Designing a minibinder against an Acinetobacter LprI-like protein

The target is the lysozyme inhibitor LprI-like N-terminal domain-containing protein from Acinetobacter.

Target sequence: MNAISKLFILNILFISLNSYAVSPEDFLYQDALKIQCKERSPMQEDLMYCVSRSYLESDKKLNIEYRKRMKILKGIKKEKLLASQRLWLKNRKNKCNSEYAAAEEGREAPIYLIDCYAQENYQRVRFIKNYK

Starting binder: VPLAELARDPEGRSPVVAFVRTARREGRPPEEVIADLREVAATNSDAQVRGDAEILIEALESGDDELVEEALAGLADSNQRPGRRLVRRLRARR

Predicted complex (target, then binder):
Amino acid sequence: MNAISKLFILNILFISLNSYAVSPEDFLYQDALKIQCKERSPMQEDLMYCVSRSYLESDKKLNIEYRKRMKILKGIKKEKLLASQRLWLKNRKNKCNSEYAAAEEGREAPIYLIDCYAQENYQRVRFIKNYK
Amino acid sequence: VPLAELARDPEGRSPVVAFVRTARREGRPPEEVIADLREVAATNSDAQVRGDAEILIEALESGDDELVEEALAGLADSNQRPGRRLVRRLRARR
């Protein structure tokens, strides 16, 4: 292992130790919209399908509603919603990474992360639909 | 309580929300509140608390009281999530 490789390994470890950032896309089941989810199953795979479906549905609805609202808004109200959305994205990431970390890298950690994003997305859809 | 020792409560609620609400109620200048939040962001051991402080700094720097109130409301939420209840409930019930 040469000196450059050792430096990159150290930087990767330092970044990993100072950042626990993950996203639903690192774990979710992309085909969850095609699979009926078994909501009462205790199986990890079934829970993953359910939270992945909720995330994919909520993300799509959030993008649709945000774009709709931004098309209607003008001037300062449009600028305010943009600023609100930017801060909300940071808050969602901060909260949901904390949910992921709370599972202490257990097998259920991806479920906590993806569910957190989905629930935040549905709450945000309501906020955007009522924005004024 | 020292800023480095601000902690989330047992329900996971952010300590910086109460801090900022108290400071604003007391009429503290935004610049002083921002300076305190920068210390939280630099020194607090909890990554979520540090991130919450940074969110509130950005809101306060905007000069938009409505954005500040929206940020405070968003950060005030409990960390008890349906997913945690779902997994706990399913594993406890057979």

Every structure and binding effect described here is computed rather than measured.

1. Does the binder replacement Asp52Gln/Asn79Ser impair binding? Asp52, in helix 3, hydrogen-bonds to target Asn94, and loop residue Asn79 grazes target Glu99. Prediction: no, modelled binding improves, and this becomes the running best. Gln52 keeps the hydrogen bond, Ser79 has no lasting contact, and binder Ile55 and Leu75 settle against target Asn94 and Asn91, respectively. That packing may outweigh contacts lost elsewhere, though neither replacement can be credited alone.

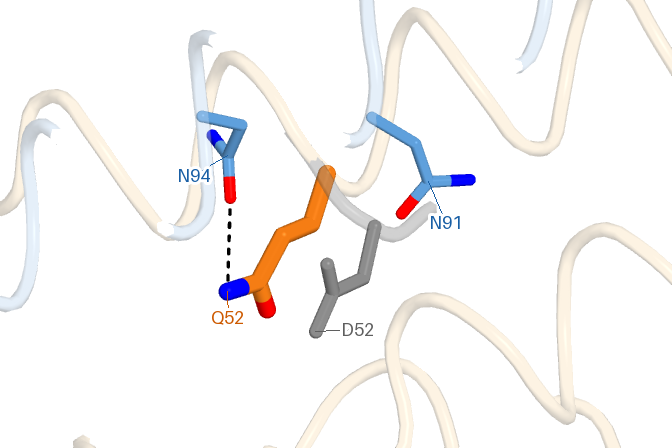
Asp52Gln near target Asn91 and Asn94, with the old side chain gray, the new one orange and target residues blue. In every panel, a dashed line is a polar contact in that particular model; only those that persist from model to model count as bonds in the text.

2. How is binding affected by Arg8Glu/Ala59Arg/Leu67Phe/Arg84Glu? Arg8 hydrogen-bonds to target Ser98, and Ala59 brushes target Leu87. Leu67, in helix 4, rests on target Ala83, Ser84 and Leu87; Arg84, in helix 5, pairs with target Glu99 and leans on target Tyr112. Prediction: very negatively, so the running best stands. The variant cannot be placed reliably. Reversing the charge opposite target Glu99 is one plausible cause, and crowding by Phe67 another.

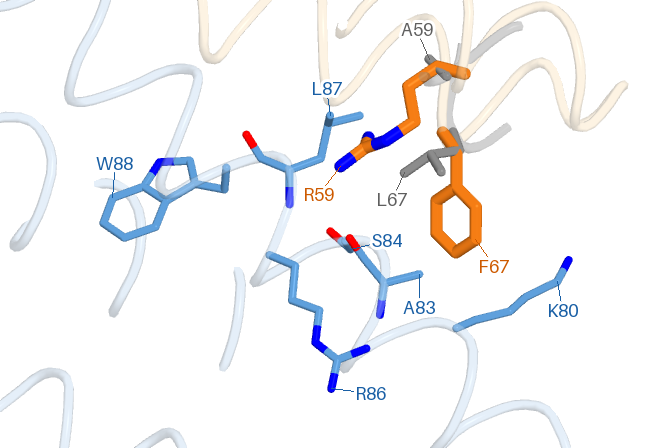
Leu67Phe and Ala59Arg overlaid on the earlier pose, near target Ala83, Ser84 and Leu87.

3. Might Ala47Glu/Gly83Val make this a weaker binder? Ala47, in helix 3, touches target Tyr20, and the backbone of Gly83, in helix 5, hydrogen-bonds to target Asp115. Prediction: not weaker, just about equivalent, and the pair is not kept. Glu47 finds no stable partner, while Val83 lies against target Tyr112 and Asp115, perhaps offsetting what is lost.

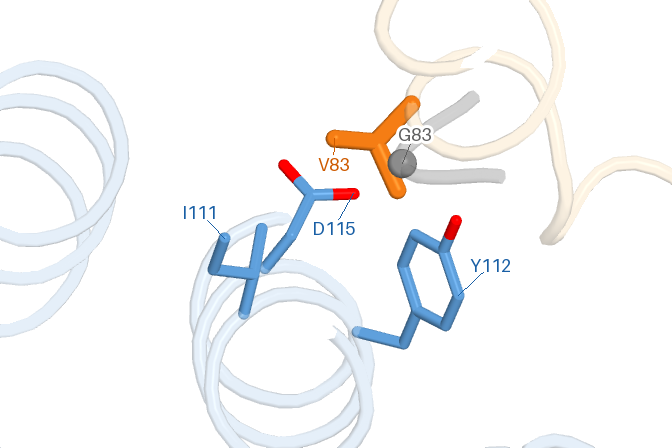
Gly83Val beside target Ile111, Tyr112 and Asp115.

4. If we make Glu66Tyr/Glu70Leu, do we lose affinity? These helix 4 glutamates form salt bridges with target Lys80 and Arg124, respectively, and Glu70 also hydrogen-bonds to target Ser84. Prediction: yes, computed affinity falls sharply, and both glutamates stay. Tyr66 meets target Lys80 and Tyr131, and Leu70 meets target Ser84, Phe127 and Tyr131. Hydrophobic contact seems a poor substitute for charge pairing here.

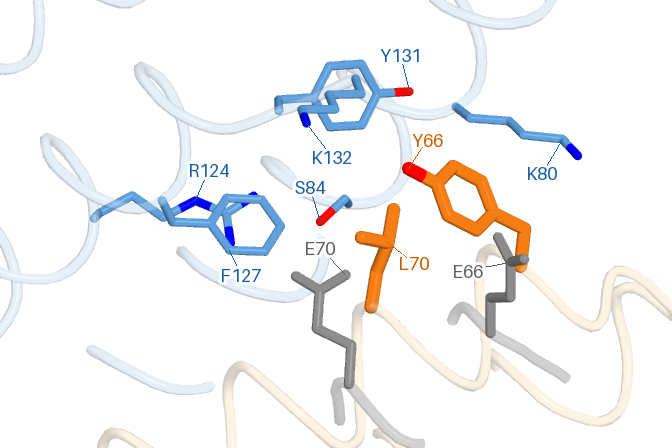
Glu66Tyr and Glu70Leu among target Lys80, Ser84, Arg124, Phe127 and Tyr131.

5. Does Gln52Arg/Glu58Asp impair binding? Along helix 3, Gln52 hydrogen-bonds to target Asn94, while Glu58 lies across target Leu87 and pairs with target Lys90. Prediction: yes, modelled binding is badly impaired, and the variant is dropped. Arg52 bonds to target Asn94 and Ser98; Asp58 keeps the salt bridge but leaves target Leu87. The binder shifts, and its Gly83 loses the bond to target Asp115, suggesting that the altered side-chain lengths disturb the wider fit.

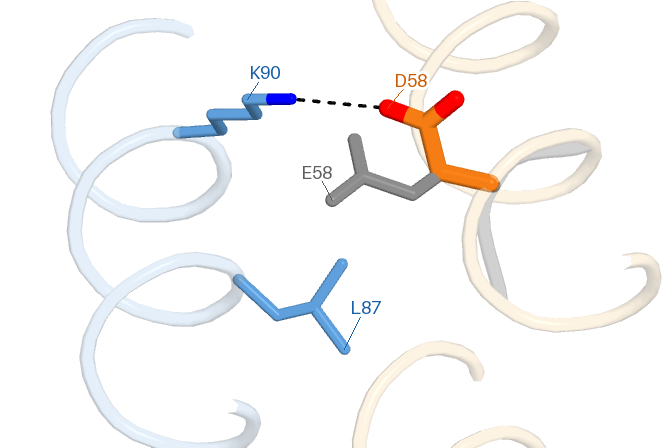
Glu58Asp beside target Leu87 and Lys90.

6. How is binding affected by Gln48Asn/Gln52Thr? Both glutamines, in helix 3, hydrogen-bond to target Asn94, Gln48 through a backbone bond; Gln48 also touches target Asn97 and Ser98. Prediction: negatively, so both stay. The hydrogen bonds survive, but Asn48 no longer reaches target Asn97. Shorter side chains may cover this polar surface less well.

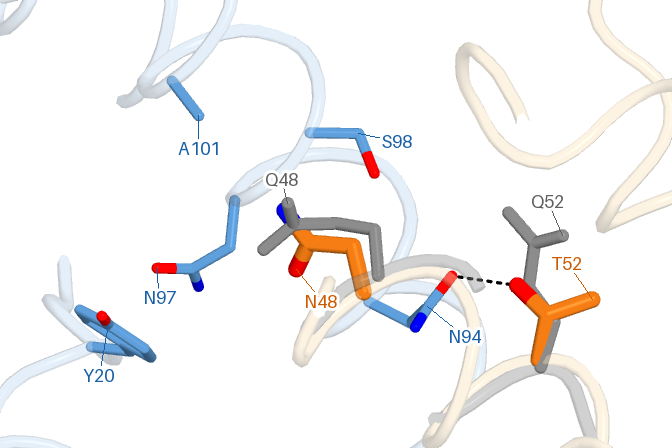
Gln48Asn and Gln52Thr near target Asn94, Asn97 and Ser98.

7. Would Ala47Lys/Gly51Gln/Glu58Gln/Glu70Val give a weaker binder? Ala47 touches target Tyr20, Gly51 skims target Asn94, Glu58 engages target Leu87 and Lys90, and Glu70 holds target Ser84 and Arg124. Prediction: yes, far weaker, and nothing carries forward. No dependable arrangement emerges, so the new contacts are unknown. Removing acids that face basic target residues probably contributes.

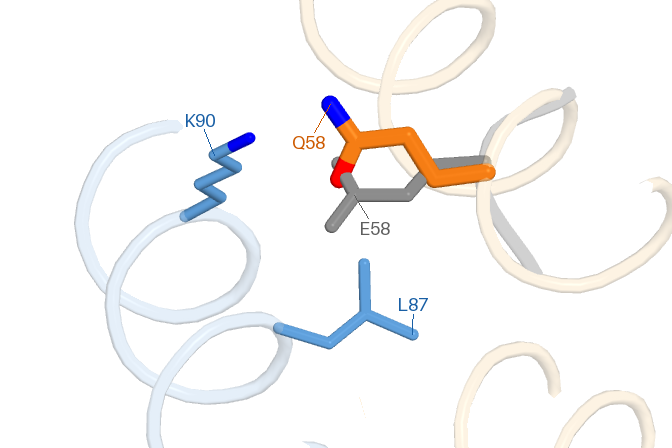
Glu58Gln overlaid on the earlier pose, beside target Leu87 and Lys90.

8. If we make Leu67Tyr/Arg91His, do we lose affinity? Leu67 covers target Ala83, Ser84 and Leu87. Arg91, in helix 5, pairs with target Glu108 and hydrogen-bonds to target Gln44 and the backbone of target Pro42. Prediction: yes, expected affinity drops steeply, and the running best is unchanged. Tyr67 retains only target Ala83, His91 has no steady partner, and binder Ile55 and Glu58 leave target Leu87. Tyrosine may be too bulky, and histidine too short and weakly charged.

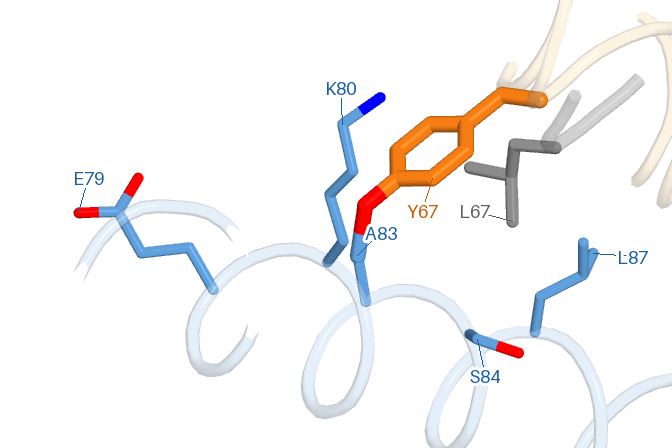
Leu67Tyr near target Lys80, Ala83, Ser84 and Leu87.

9. Does Leu67Phe/Pro82Gln/Arg84Lys/Leu90Ile impair binding? Leu67 occupies the same patch. In helix 5, Pro82 grazes target Asp115, Arg84 engages target Glu99 and Tyr112, and Leu90 rests on target Arg40 and Pro42. Prediction: yes, severely, and the variant is set aside. Without a trustworthy complex, contacts cannot explain this. Phe67 is a suspect because it also appears in step 2, but it is not isolated.

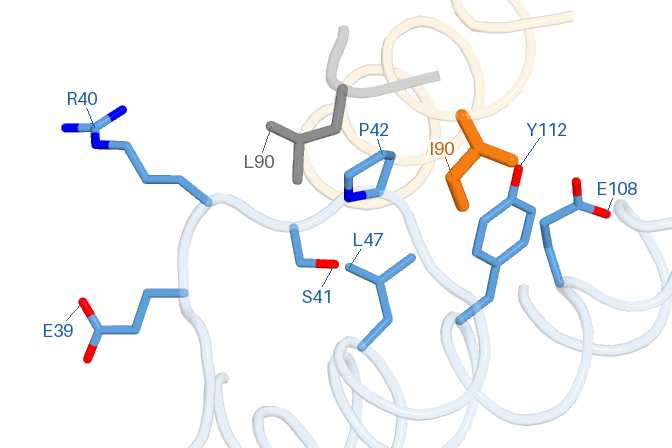
Leu90Ile overlaid on the earlier pose, near target Arg40, Pro42 and Leu47.

10. How is binding affected by Leu75Val/Gln80Pro? Leu75, in helix 4, sits against target Asn91, and loop residue Gln80 has no regular contact. Prediction: positively, giving a new running best. Val75 only skims target Asn91, and Pro80 stays free. Binder Gly74 gains a backbone hydrogen bond to target Asn91 and binder Gln48 bonds to target Ser98, although binder Gln52 loses its bond. The smaller valine may let the backbone approach, while proline may stiffen the loop.

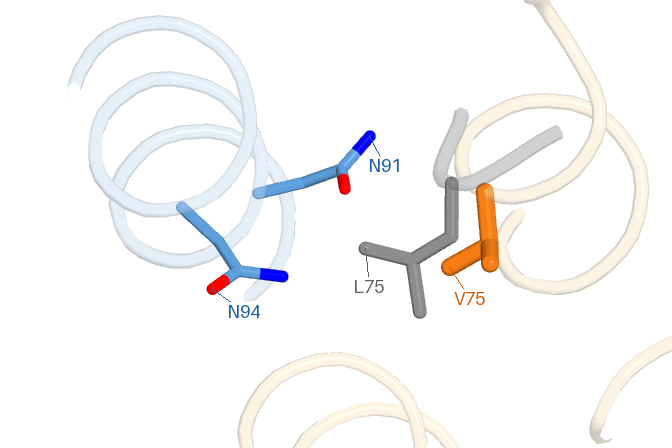
Leu75Val near target Asn91 and Asn94.

11. Might Leu3Ala/Ser45Asp/Ala76Glu/Asp77Ser weaken the binder? Only loop residue Asp77 has steady contacts: a salt bridge and backbone hydrogen bond with target Lys95, close to the like-charged target Glu120. Prediction: not weaker; stronger, in fact, and this becomes the running best. Ser77 hydrogen-bonds to target Lys95 through both backbone and side chain, and binder Ser79 now touches target Gln119 and bonds to target Glu120. Relief of charge repulsion is a plausible reason, though the other replacements may contribute.

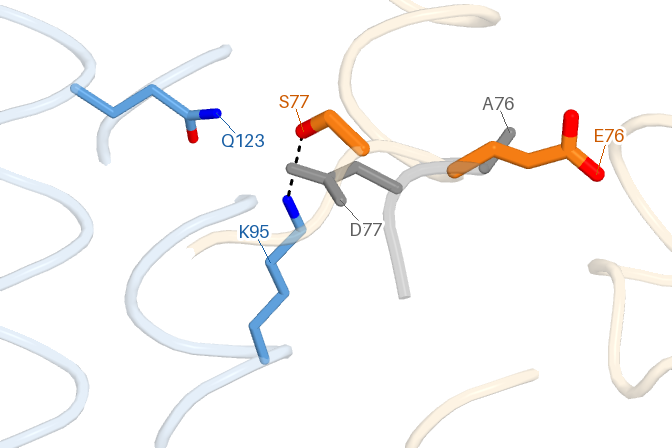
Asp77Ser and Ala76Glu near target Lys95 and Gln123.

12. If we make Glu58Pro/Ala71Leu, do we lose affinity? Glu58 now pairs with target Arg86 and Lys90 and lies on target Leu87, which Ala71 brushes from helix 4. Prediction: no, computed affinity is roughly kept, though the pair is not adopted. Both new residues press against target Leu87, which may compensate for the missing salt bridges.

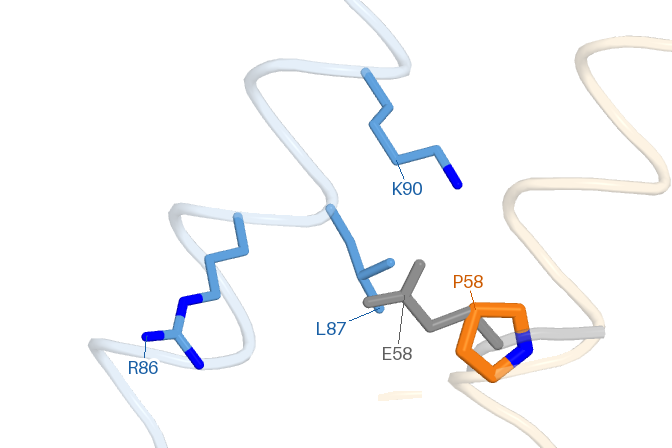
Glu58Pro beside target Arg86, Leu87 and Lys90.

13. Does Glu58Ile/Leu90Phe impair binding? Glu58 has those same partners, and Leu90 nestles among target Pro42, Met43 and Leu47. Prediction: no, modelled binding is left about intact, and the running best stands. Ile58 contacts target Leu87 and Lys90, while Phe90 keeps only target Pro42. Together with step 12, this suggests that nonpolar contact can stand in for charge at binder position 58.

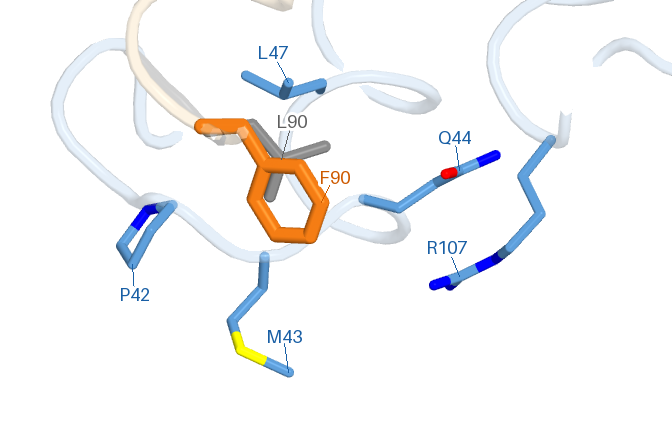
Leu90Phe near target Pro42, Met43 and Leu47.

14. How is binding affected by Val75Ala/Pro80Gln? Val75 lightly touches target Asn91 and Lys95, and Pro80 grazes target Gln119. Prediction: very negatively, so neither is changed. Ala75 skims target Asn91 and Gln80 skims target Glu99, while binder Asp64, Gly74 and Ser79 lose contacts with target Lys80, Asn91 and Gln119, respectively. Valine, proline or both probably help by positioning their neighbors.

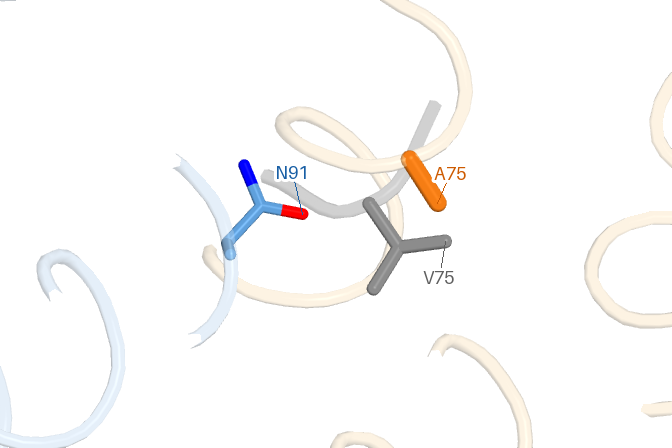
Val75Ala beside target Asn91.

15. Would Ala47Pro/Gln52Asp/Val75Leu/Ser79Asp give a weaker binder? Ala47 and Gln52 now just brush target Asn94, and Val75 brushes target Asn91 and Lys95. Ser79 touches target Gln119 and hydrogen-bonds to target Glu120. Prediction: yes, much weaker, and the variant is discarded. Pro47 and Leu75 make only faint contact, and Asp52 bonds to target Asn94. Asp79 has no steady partner, and binder Arg81 loses its salt bridge to target Glu120. Repulsion between Asp79 and that glutamate could be responsible, though this step cannot separate the replacements.

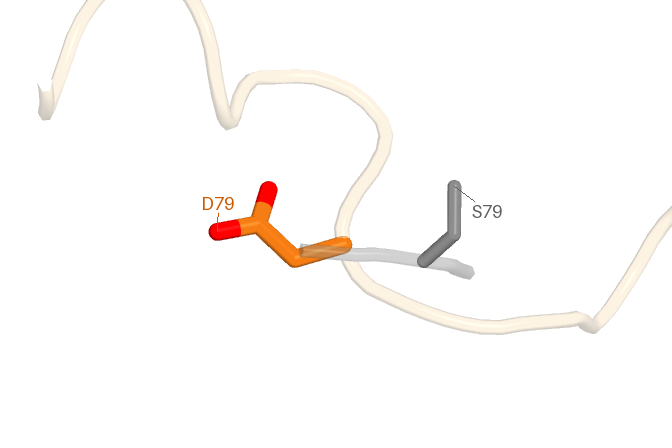
Ser79Asp with the old binder overlaid on the new pose, and no target residue near enough to draw.

16. If we make Leu67Pro/Leu90Asp, do we lose affinity? Leu67 lies on target Ala83, Ser84 and Leu87, and Leu90 on target Pro42, Met43 and Leu47. Prediction: yes, expected affinity falls a long way, and both leucines stay. Neither new residue holds a contact, and the binder moves. Proline likely distorts helix 4, while aspartate brings charge to a hydrophobic patch.

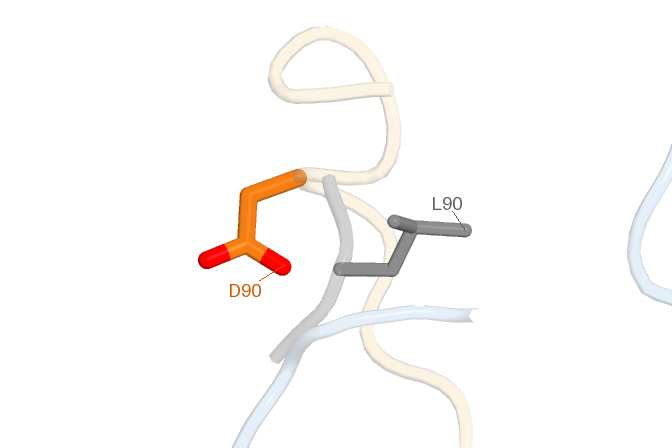
Leu90Asp with the old binder overlaid on the new pose, and no target residue near enough to draw.

The overall best combines steps 1, 10 and 11, carrying Leu3Ala/Ser45Asp/Asp52Gln/Leu75Val/Ala76Glu/Asp77Ser/Asn79Ser/Gln80Pro. It is predicted to bind far better than the start, with a confidently modelled interface.

Final binder: VPAAELARDPEGRSPVVAFVRTARREGRPPEEVIADLREVAATNDDAQVRGQAEILIEALESGDDELVEEALAGVESSSPRPGRRLVRRLRARR

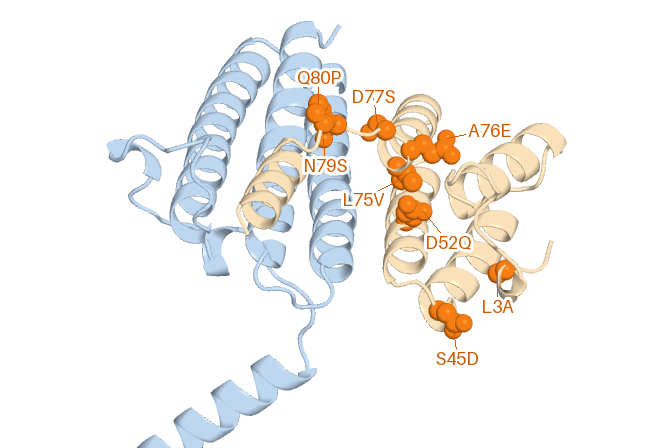
The final complex, with the target pale blue, the binder pale orange and side chains that differ from the start as orange spheres.

What, then, does this target want? The predictions favor hydrophobic anchors supported by matched charges. Binder position 67 suits leucine against target Ala83 and Leu87, and position 90 suits leucine, or possibly phenylalanine, at target Pro42. Binder Glu66 and Glu70 meet target Lys80 and Arg124, while binder Arg81, Arg84 and Arg91 meet the acidic surface of target Glu99, Glu108 and Glu120. Binder Gln48 hydrogen-bonds to target Asn94 and Ser98. Binder position 58 accepts glutamate or a nonpolar residue that keeps contact with target Leu87.

Where binder helix 4 runs into the next loop, the predictions favor Val75 with Pro80, and small, neutral serines at 77 and 79 that hydrogen-bond to target Lys95 and Glu120. They argue against acids at those serine positions, aromatics or proline at binder position 67, aspartate at 90, and stripping charge from binder Glu66, Glu70, Arg84 or Arg91. Because every step combines replacements, each single-position preference remains an inference.